Designing a minibinder against UPF0311 protein ABOZ73_06900

The target is UPF0311 protein ABOZ73_06900, and the sequence used here may cover only one domain of it.

Target sequence: MRQDLSRRALIVTAGAASLTLAAQPSSAQPAAPSLVPVMTFRVEIGAGIEVGEVPGGRRRIVPIIGGRVDGDLKGTILPGGADWQTLRPDGMTEIWARYTIQPDGGGPAVIVTNPGVRKASAEVSARLAAGEDLDPSLYYFRASPVFETGAPALRWLTESVFVCAGERHPDHVALKIFRVT

The site consists of an alanine-rich helix and the strands and loops beside it, which carry several arginines. The binder is a helical miniprotein of 63 residues.

Starting design: MEDKSPEESIKEVVEFFKEYFEKNKGDLKKLEKAIDNYMSEFKLGGLFEDPQELLDKVEKALQ

This is the structural model for those sequences.
């Protein structure tokens, strides 16, 4: 008598659990990613070095001569890096920047590799070339930096995907770096 | 978003550099440098073959 009620209760509980499982959360799809601002770069640049026309477009090299990093990482951008650019026939600038950050307070350096794209209309490009500081909403400048470091406190740089929004200025590039969550 | 014809884009660029030259009190060296920067950094769909073509168009527009 008691054992039959216990087995019925177990079966009903299992059936109720099955019905409860049928009311599971409505979606198993991953949530859309979000962006959290984490740091900013001021990348100081030198005069462009012309490589000229190659099969894939016009190549130029923009030396990186210094700068600052502020936010969740604080440091100095070391000279010796560059942006190895391609000016595509369709008006797109392909960016491939590589440089070194020395963290404030010392310790192992951080390697940055930052591929991206930039595009502006012909008129906006003429204004930029003339040295005007334009609202960055007038052009497209986005990149996806990747970091390498042996610093234990900076391992978080290697544990996420990052994107950035860029501003082109005559003598520097301003980057706002976001962690994808 | 709005696609401009190549002719329209050429007109806008030429007009900008004409105004730039006038705002800089006719400083030809500044104009030449700005045109060189434009041609060096921003290769836009072959609107101009070289800096001299753009400069010639600006000079024509000033007349």
């Amino acid at each position: 008598m008691r054992q039959d009620l216990s087995r019925r209760a177990l079966i009903v509980t299992a059936g109720a659990a099955s019905l409860t499982l049928a009311a599971q959360p409505s979606s198993a799809q991953p949530a859309a990613p979000s962006l959290v601002p984490v740091m900013t770069f001021r990348v100081e640049i030198g005069a462009g070095i012309e490589v000229g026309e190659v099969p894939g477009g016009r190549r130029r090299i923009v030396p990186i001569i210094g700068g600052r990093v502020d936010g969740d990482l604080k440091g100095t951008i070391l000279p010796g890096g560059a942006d190895w650019q391609t000016l595509r026939p369709d008006g797109m600038t392909e960016i491939w920047a590589r440089y070194t950050i020395q963290p404030d307070g010392g310790g192992p350096a951080v390697i940055v590799t930052n591929p991206g794209v930039r595009k502006a209309s012909a008129e906006v490009s003429a204004r930029l070339a003339a040295g005007e500081d334009l609202d960055p909403s007038l052009y497209y400048f986005r990149a996806s930096p990747v970091f390498e470091t042996g610093a234990p406190a900076l391992r978080w740089l290697t544990e996420s995907v990052f994107v950035c929004a860029g501003e082109r200025h005559p003598d520097h590039v301003a980057l706002k770096i976001f962690r994808v969550t | 978003m709005e696609d401009k014809s190549p002719e329209e884009s050429i007109k806008e660029v030429v007009e900008f550099f004409k105004e730039y030259f006038e705002k800089n009190k006719g400083d030809l060296k500044k104009l030449e440098k700005a045109i060189d920067n434009y041609m060096s950094e921003f290769k836009l769909g072959g609107l101009f073959e070289d800096p001299q073509e753009l400069l010639d168009k600006v000079e024509k527009a000033l007349q």

All structures and effects on binding described here are computed, not measured. Each design adds a mutation to the running best and is compared with it.

Q: Binder A34, in the second helix, rests against target A130. What happens with A34S?

A: Predicted binding is weaker, and the starting design remains the running best. Serine still touches A130, so the difference may lie in its hydroxyl, a polar group that gains little from sitting beside a methyl side chain.

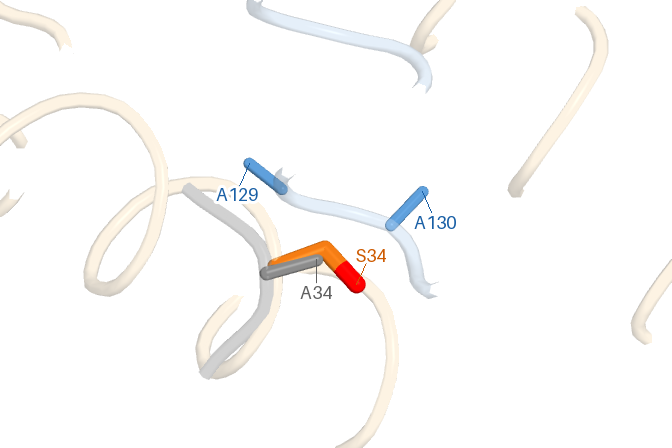
A34S is shown near target A129 and A130, with the old side chain in gray, the new one in orange and target residues in blue. Only one of the repeated predictions is pictured each time, with dashes for its possible hydrogen bonds; some don't hold up in repeat predictions, and the text doesn't count them.

Q: Binder Y38, a turn further along, lies against target S125, A126 and A129. How does Y38K fare?

A: It ranks far worse and is dropped. The variant has no reliably predicted position on the target. A flexible, charged lysine is probably a poor substitute for a broad ring covering these small residues.

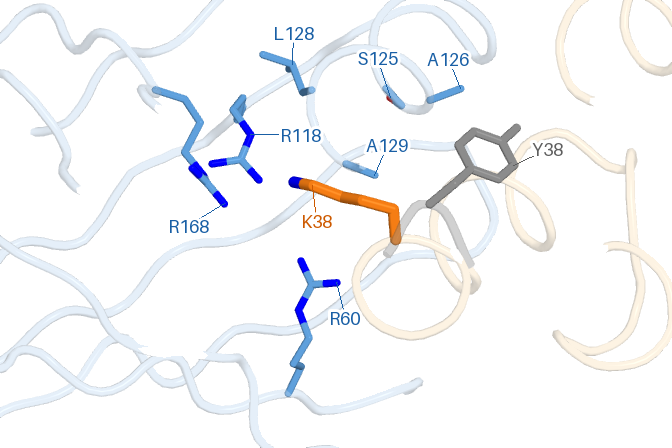
Y38K is shown with nearby target residues, including S125, A126 and A129.

Q: What if binder A34, which touches target A130, is enlarged by A34I?

A: Predicted binding is much weaker, so alanine stays. No trustworthy complex emerges. Isoleucine is nonpolar like alanine, which suggests that its branched bulk is the difficulty at this close approach between helices.

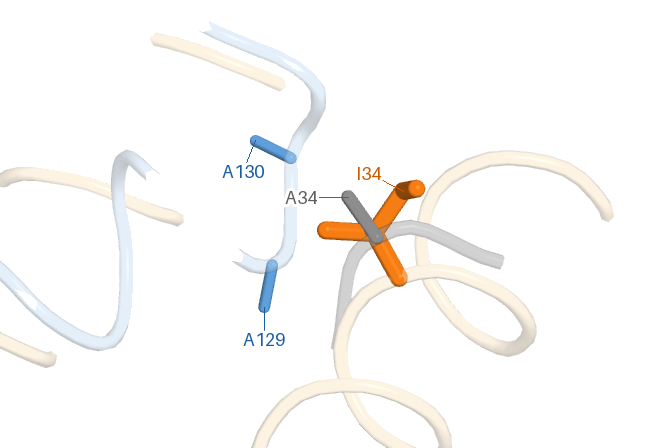
A34I is shown beside target A129 and A130.

Q: Binder F17, in the first helix, contacts target A126. What does F17L do?

A: The design ranks better, and F17L is carried forward in the new running best. Leucine makes no consistent contact with the target, so the contacts do not explain the gain. It may fit more comfortably between the binder's own helices.

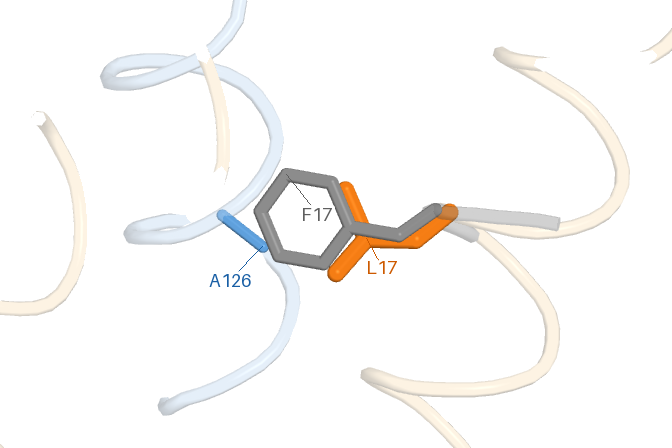
F17L is shown with target A126.

Q: With L17 in place, binder Y38 touches target S125 and A126. What comes of Y38E?

A: Predicted binding is far weaker, and tyrosine is kept. The binder can no longer be placed with confidence. With lysine and glutamate faring alike, losing the tyrosine probably matters more than the sign of the new charge.

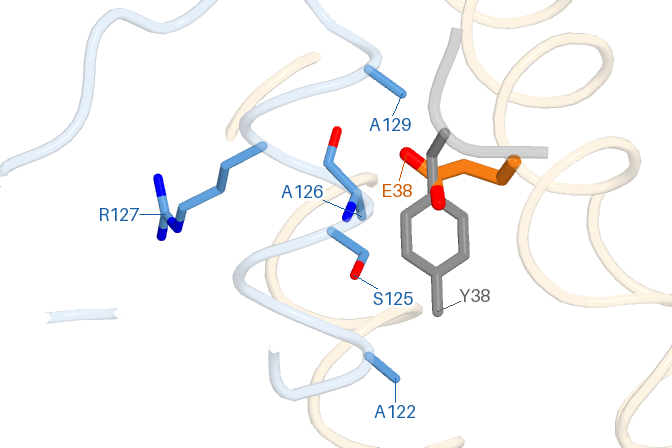
Y38E is shown against the target helix, including A122, S125, A126 and A129.

Q: Binder L44, in the loop after the second helix, meets target G91 and A122. How does L44I compare?

A: It ranks about the same, and the running best keeps leucine. Isoleucine retains the contact with G91 but not with A122. The position seems to accept a differently branched hydrophobic side chain of the same size.

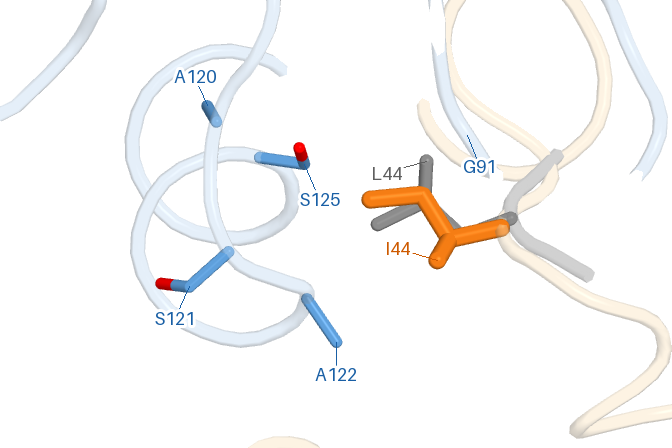
L44I is shown among target residues including G91 and A122.

Q: Binder E41, in the second helix, leans on target R60 and forms salt bridges with target R118 and R168. What is the effect of E41D?

A: The design ranks far worse and is set aside. Aspartate pairs with R60 and R168 but no longer with R118. Elsewhere, binder S40 loses its hydrogen bond to target E50, and binder K43 loses its salt bridge with target E53. The charge is unchanged, so reach is the likely issue: a shorter side chain may have to shift its neighbors to meet the arginines.

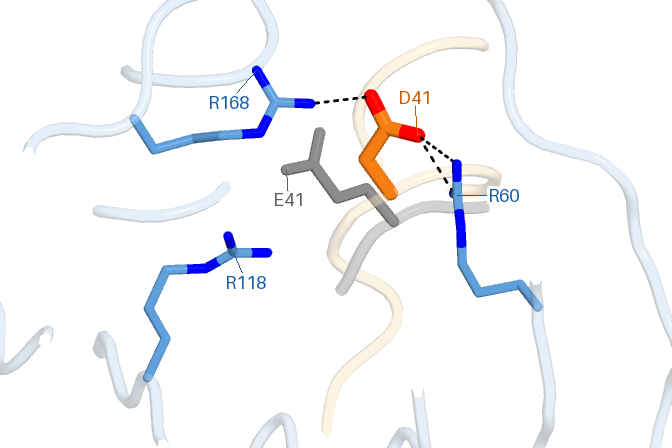
E41D is shown with target R60, R118 and R168.

Q: What about E41Y, which puts a ring where the binder's glutamate meets target R60, R118 and R168?

A: Predicted binding is much weaker, and E41 stays. No dependable binding arrangement is found. Aromatic rings can stack against arginine, but this cluster of positive charges appears to need a negative partner.

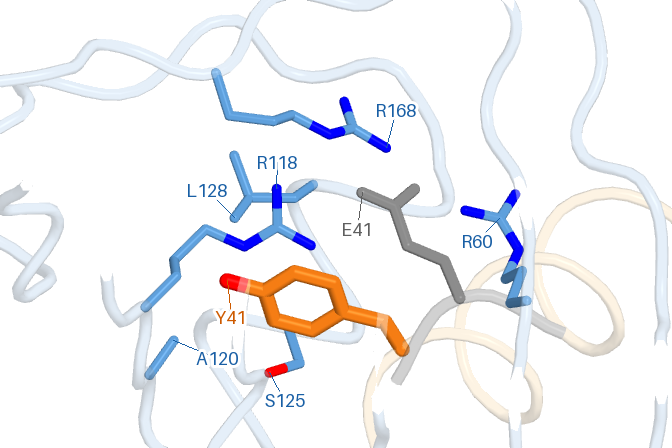
E41Y is overlaid on the earlier design's pose, near target residues including R60, R118 and R168.

Q: L44G removes the binder side chain that touches target G91 and A122. What follows?

A: This design ranks far worse, leaving the running best unchanged. Glycine has no lasting target contact. Binder K43 now touches target P89, while the hydrogen bond from binder S40 to target E50 disappears. Since isoleucine is tolerated, hydrophobic bulk here may help hold the loop and the adjoining helix in place.

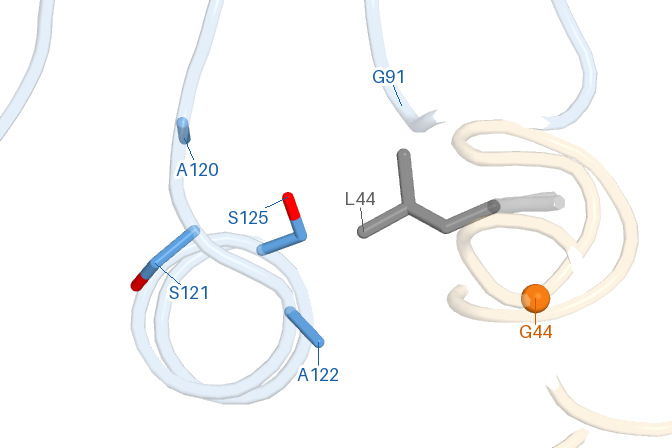
L44G is shown near target G91, A120, S121, A122 and S125.

Q: Binder F16, in the first helix, spreads across target A126, R127, A130 and E132. How does F16S turn out?

A: Predicted binding is far weaker, so the mutation is discarded. The variant's placement on the target is uncertain. Serine is presumably too small and polar to cover the alanines and the nonpolar stems of the longer side chains.

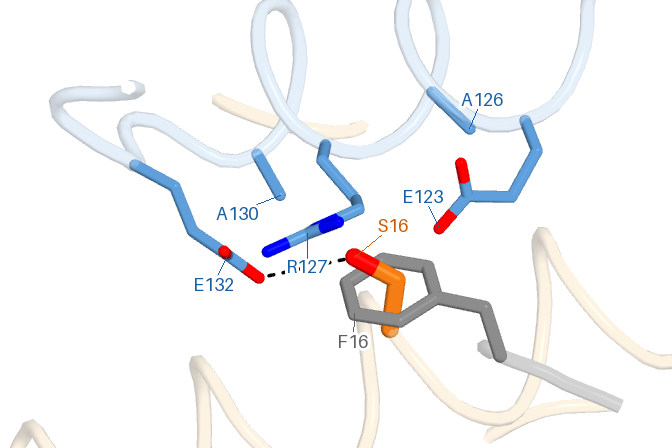
F16S is shown with target E123, A126, R127, A130 and E132.

Q: Binder M39, in the second helix, only grazes target R58. What does M39Q bring?

A: Predicted binding is much stronger, and the running best becomes F17L/M39Q. Glutamine itself just brushes target R58 and L87, but contacts change elsewhere. Binder Y38 gains a hydrogen bond to the backbone of target A122 and a contact with target A129, and binder L47 settles against A122. Binder K43 is no longer close to the like charge of R58, and binder L44 loses its contact with target G91. The benefit therefore seems indirect, perhaps from a small shift in how the binder sits.

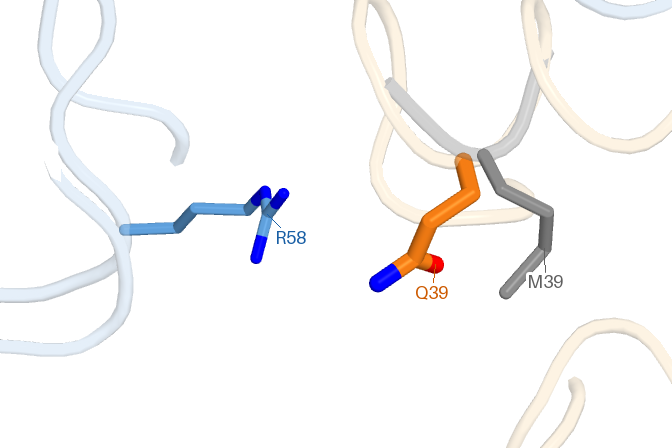
M39Q is shown beside target R58.

Q: In this running best, binder F16 still covers target A126, R127, A130 and E132. What does F16S do here?

A: Again it ranks far worse and is not kept. No credible complex is predicted, which suggests that the gain from M39Q cannot make up for losing this ring.

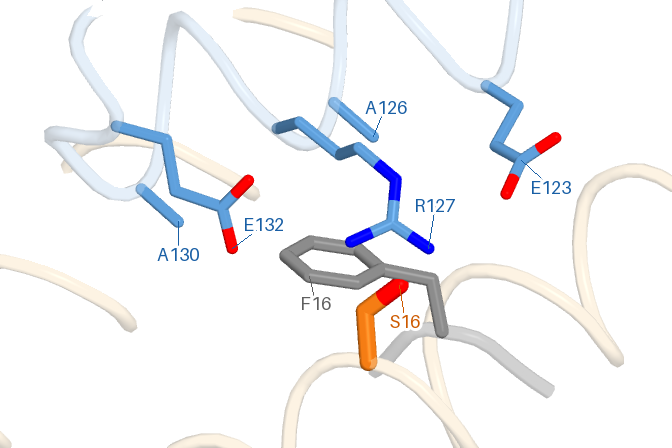
F16S is overlaid on the earlier design's pose, with target E123, A126, R127, A130 and E132.

Q: Binder F42, at the end of the second helix, nestles against target S125, L128 and A129. What is the result of F42A?

A: Predicted binding is much weaker, and phenylalanine remains. The variant has no well-defined placement. A methyl group probably leaves empty much of the space that the ring fills against the target helix.

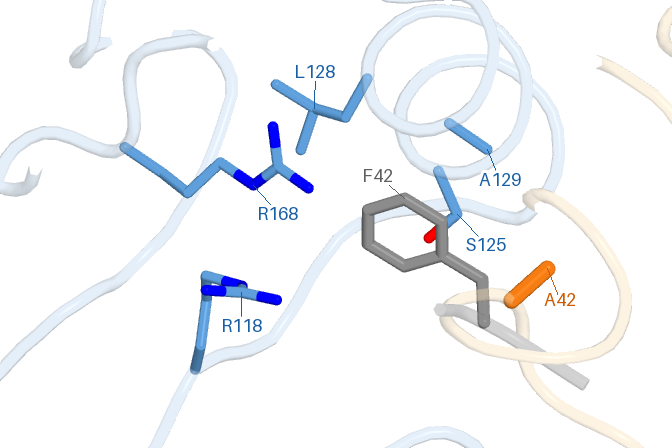
F42A is shown with target R118, S125, L128, A129 and R168.

Q: F16Q puts a long polar side chain where the binder's ring meets target A126, R127, A130 and E132. How does it rank?

A: It ranks far worse, so F16 stays. As with serine, the complex cannot be modelled with confidence. Extra length does not rescue a polar residue here, pointing to a need for a broad nonpolar surface.

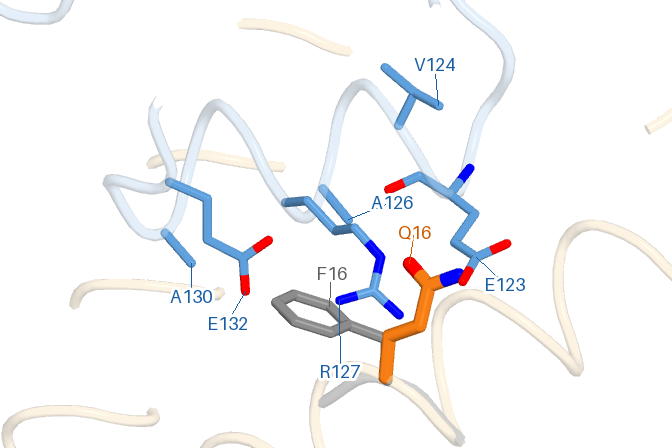
F16Q is overlaid on the earlier design's pose, among target residues including A126, R127, A130 and E132.

Q: Binder Y38 now hydrogen-bonds to the backbone of target A122 and lies on target S125, A126 and A129. What happens with Y38F?

A: Predicted binding is far weaker, and tyrosine is retained. No reliable arrangement emerges, although only the hydroxyl has been removed. That implicates the bond to A122 and suggests that the ring alone is insufficient.

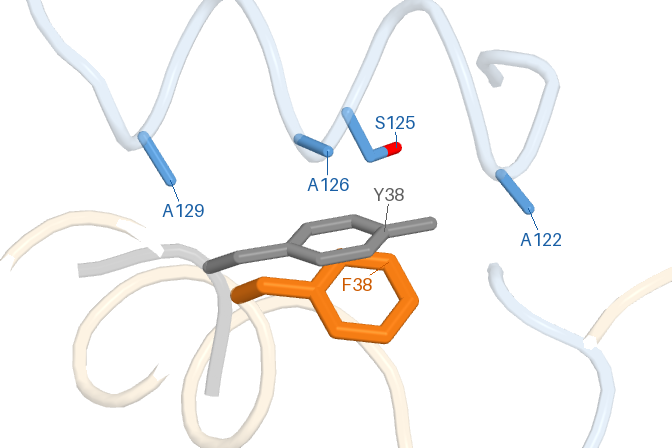
Y38F is shown with target A122, S125, A126 and A129.

Q: What if binder F42, in contact with target S125, L128 and A129, is changed by F42P?

A: The design ranks far worse and is dropped. Where it would sit on the target is unclear. Like alanine, proline gives up the aromatic contact, and it may also distort the end of the helix because it lacks a backbone amide hydrogen.

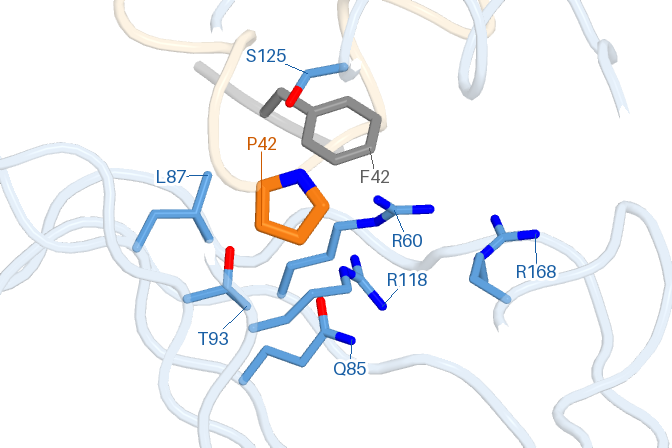
F42P is shown among target residues including L87, R118, S125 and R168.

Q: Binder K43, in the loop, forms a salt bridge with target E53 and lies against target R58. What does K43G do?

A: Predicted binding is stronger, and K43G joins the running best. Glycine makes only glancing contact with target L87, and binder L47 loses its contact with target A122, so added contacts do not account for the gain. Removing a positive charge beside R58, or freeing the backbone to turn as the helix ends, may outweigh the lost salt bridge.

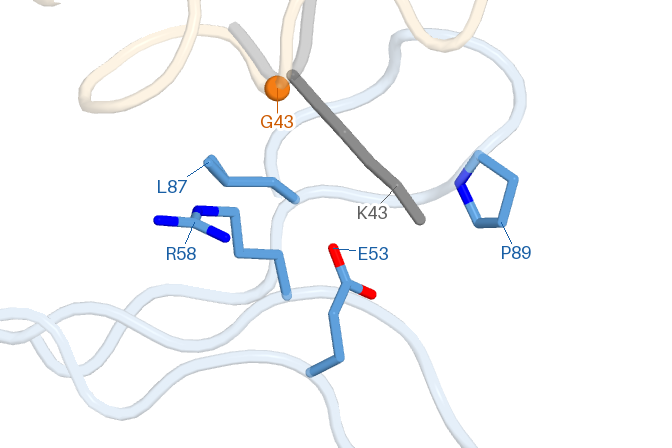
K43G is shown with target E53, R58, L87 and P89.

Q: Binder A34 still sits against target A130. How does A34Y fare?

A: It ranks far worse, and alanine is kept. Tyrosine touches target A126, A129 and A130 and hydrogen-bonds to the backbone of A126, while binder L47 regains target A122. However, binder N37 loses its packing and hydrogen bond with target A129, and the backbone of binder S40 loses a hydrogen bond to target R60. The large ring probably makes its own contacts at the cost of displacing the second helix.

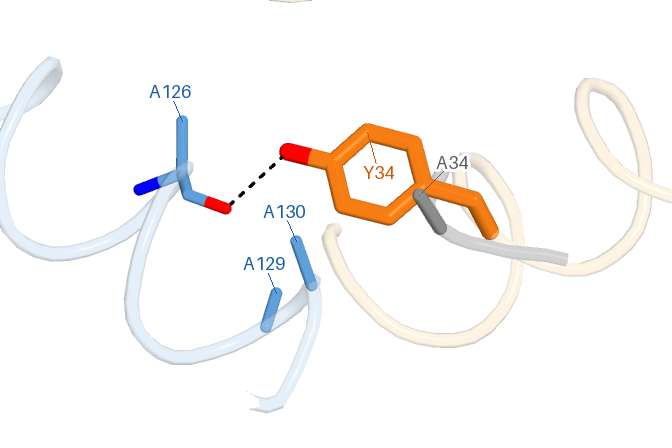
A34Y is shown with target A126, A129 and A130.

The best design overall is F17L/M39Q/K43G. It ranks far better than the starting design, and its interface is predicted with confidence.

Final design: MEDKSPEESIKEVVEFLKEYFEKNKGDLKKLEKAIDNYQSEFGLGGLFEDPQELLDKVEKALQ

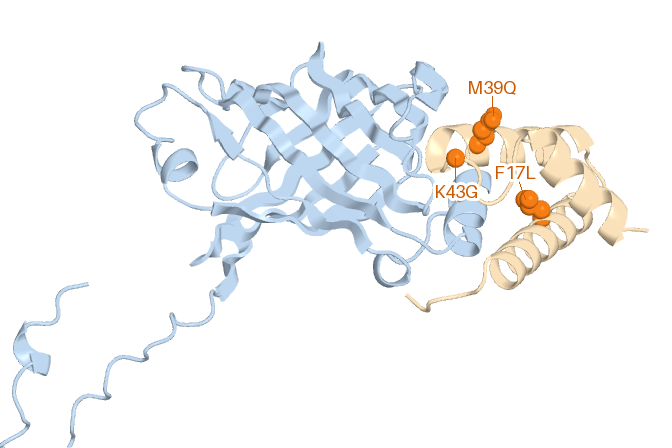
The whole final complex is shown with the target in pale blue, the binder in pale orange and the side chains that differ from the start as orange spheres.

The predictions favor a binder that covers the target helix from A122 to A130 with aromatic side chains: phenylalanine at binder positions 16 and 42, and tyrosine at 38, where the hydroxyl can reach the target backbone. Beside that patch, they favor glutamate at binder position 41, with the charge and length to pair with target R118 and R168. In the final model, hydrogen bonds from binder N37 to target A129 and from binder S40 to target E50 and R60 support these contacts, though neither binder position is tested by mutation.

Around this core, the predictions favor a small alanine at binder position 34, leucine at 17, glutamine at 39, glycine at 43, and leucine or isoleucine at 44. They argue against replacing the interface rings with small, polar or charged residues, removing the hydroxyl of Y38, shortening or neutralizing E41, stripping the side chain from position 44, and enlarging position 34, even when the larger residue makes new contacts.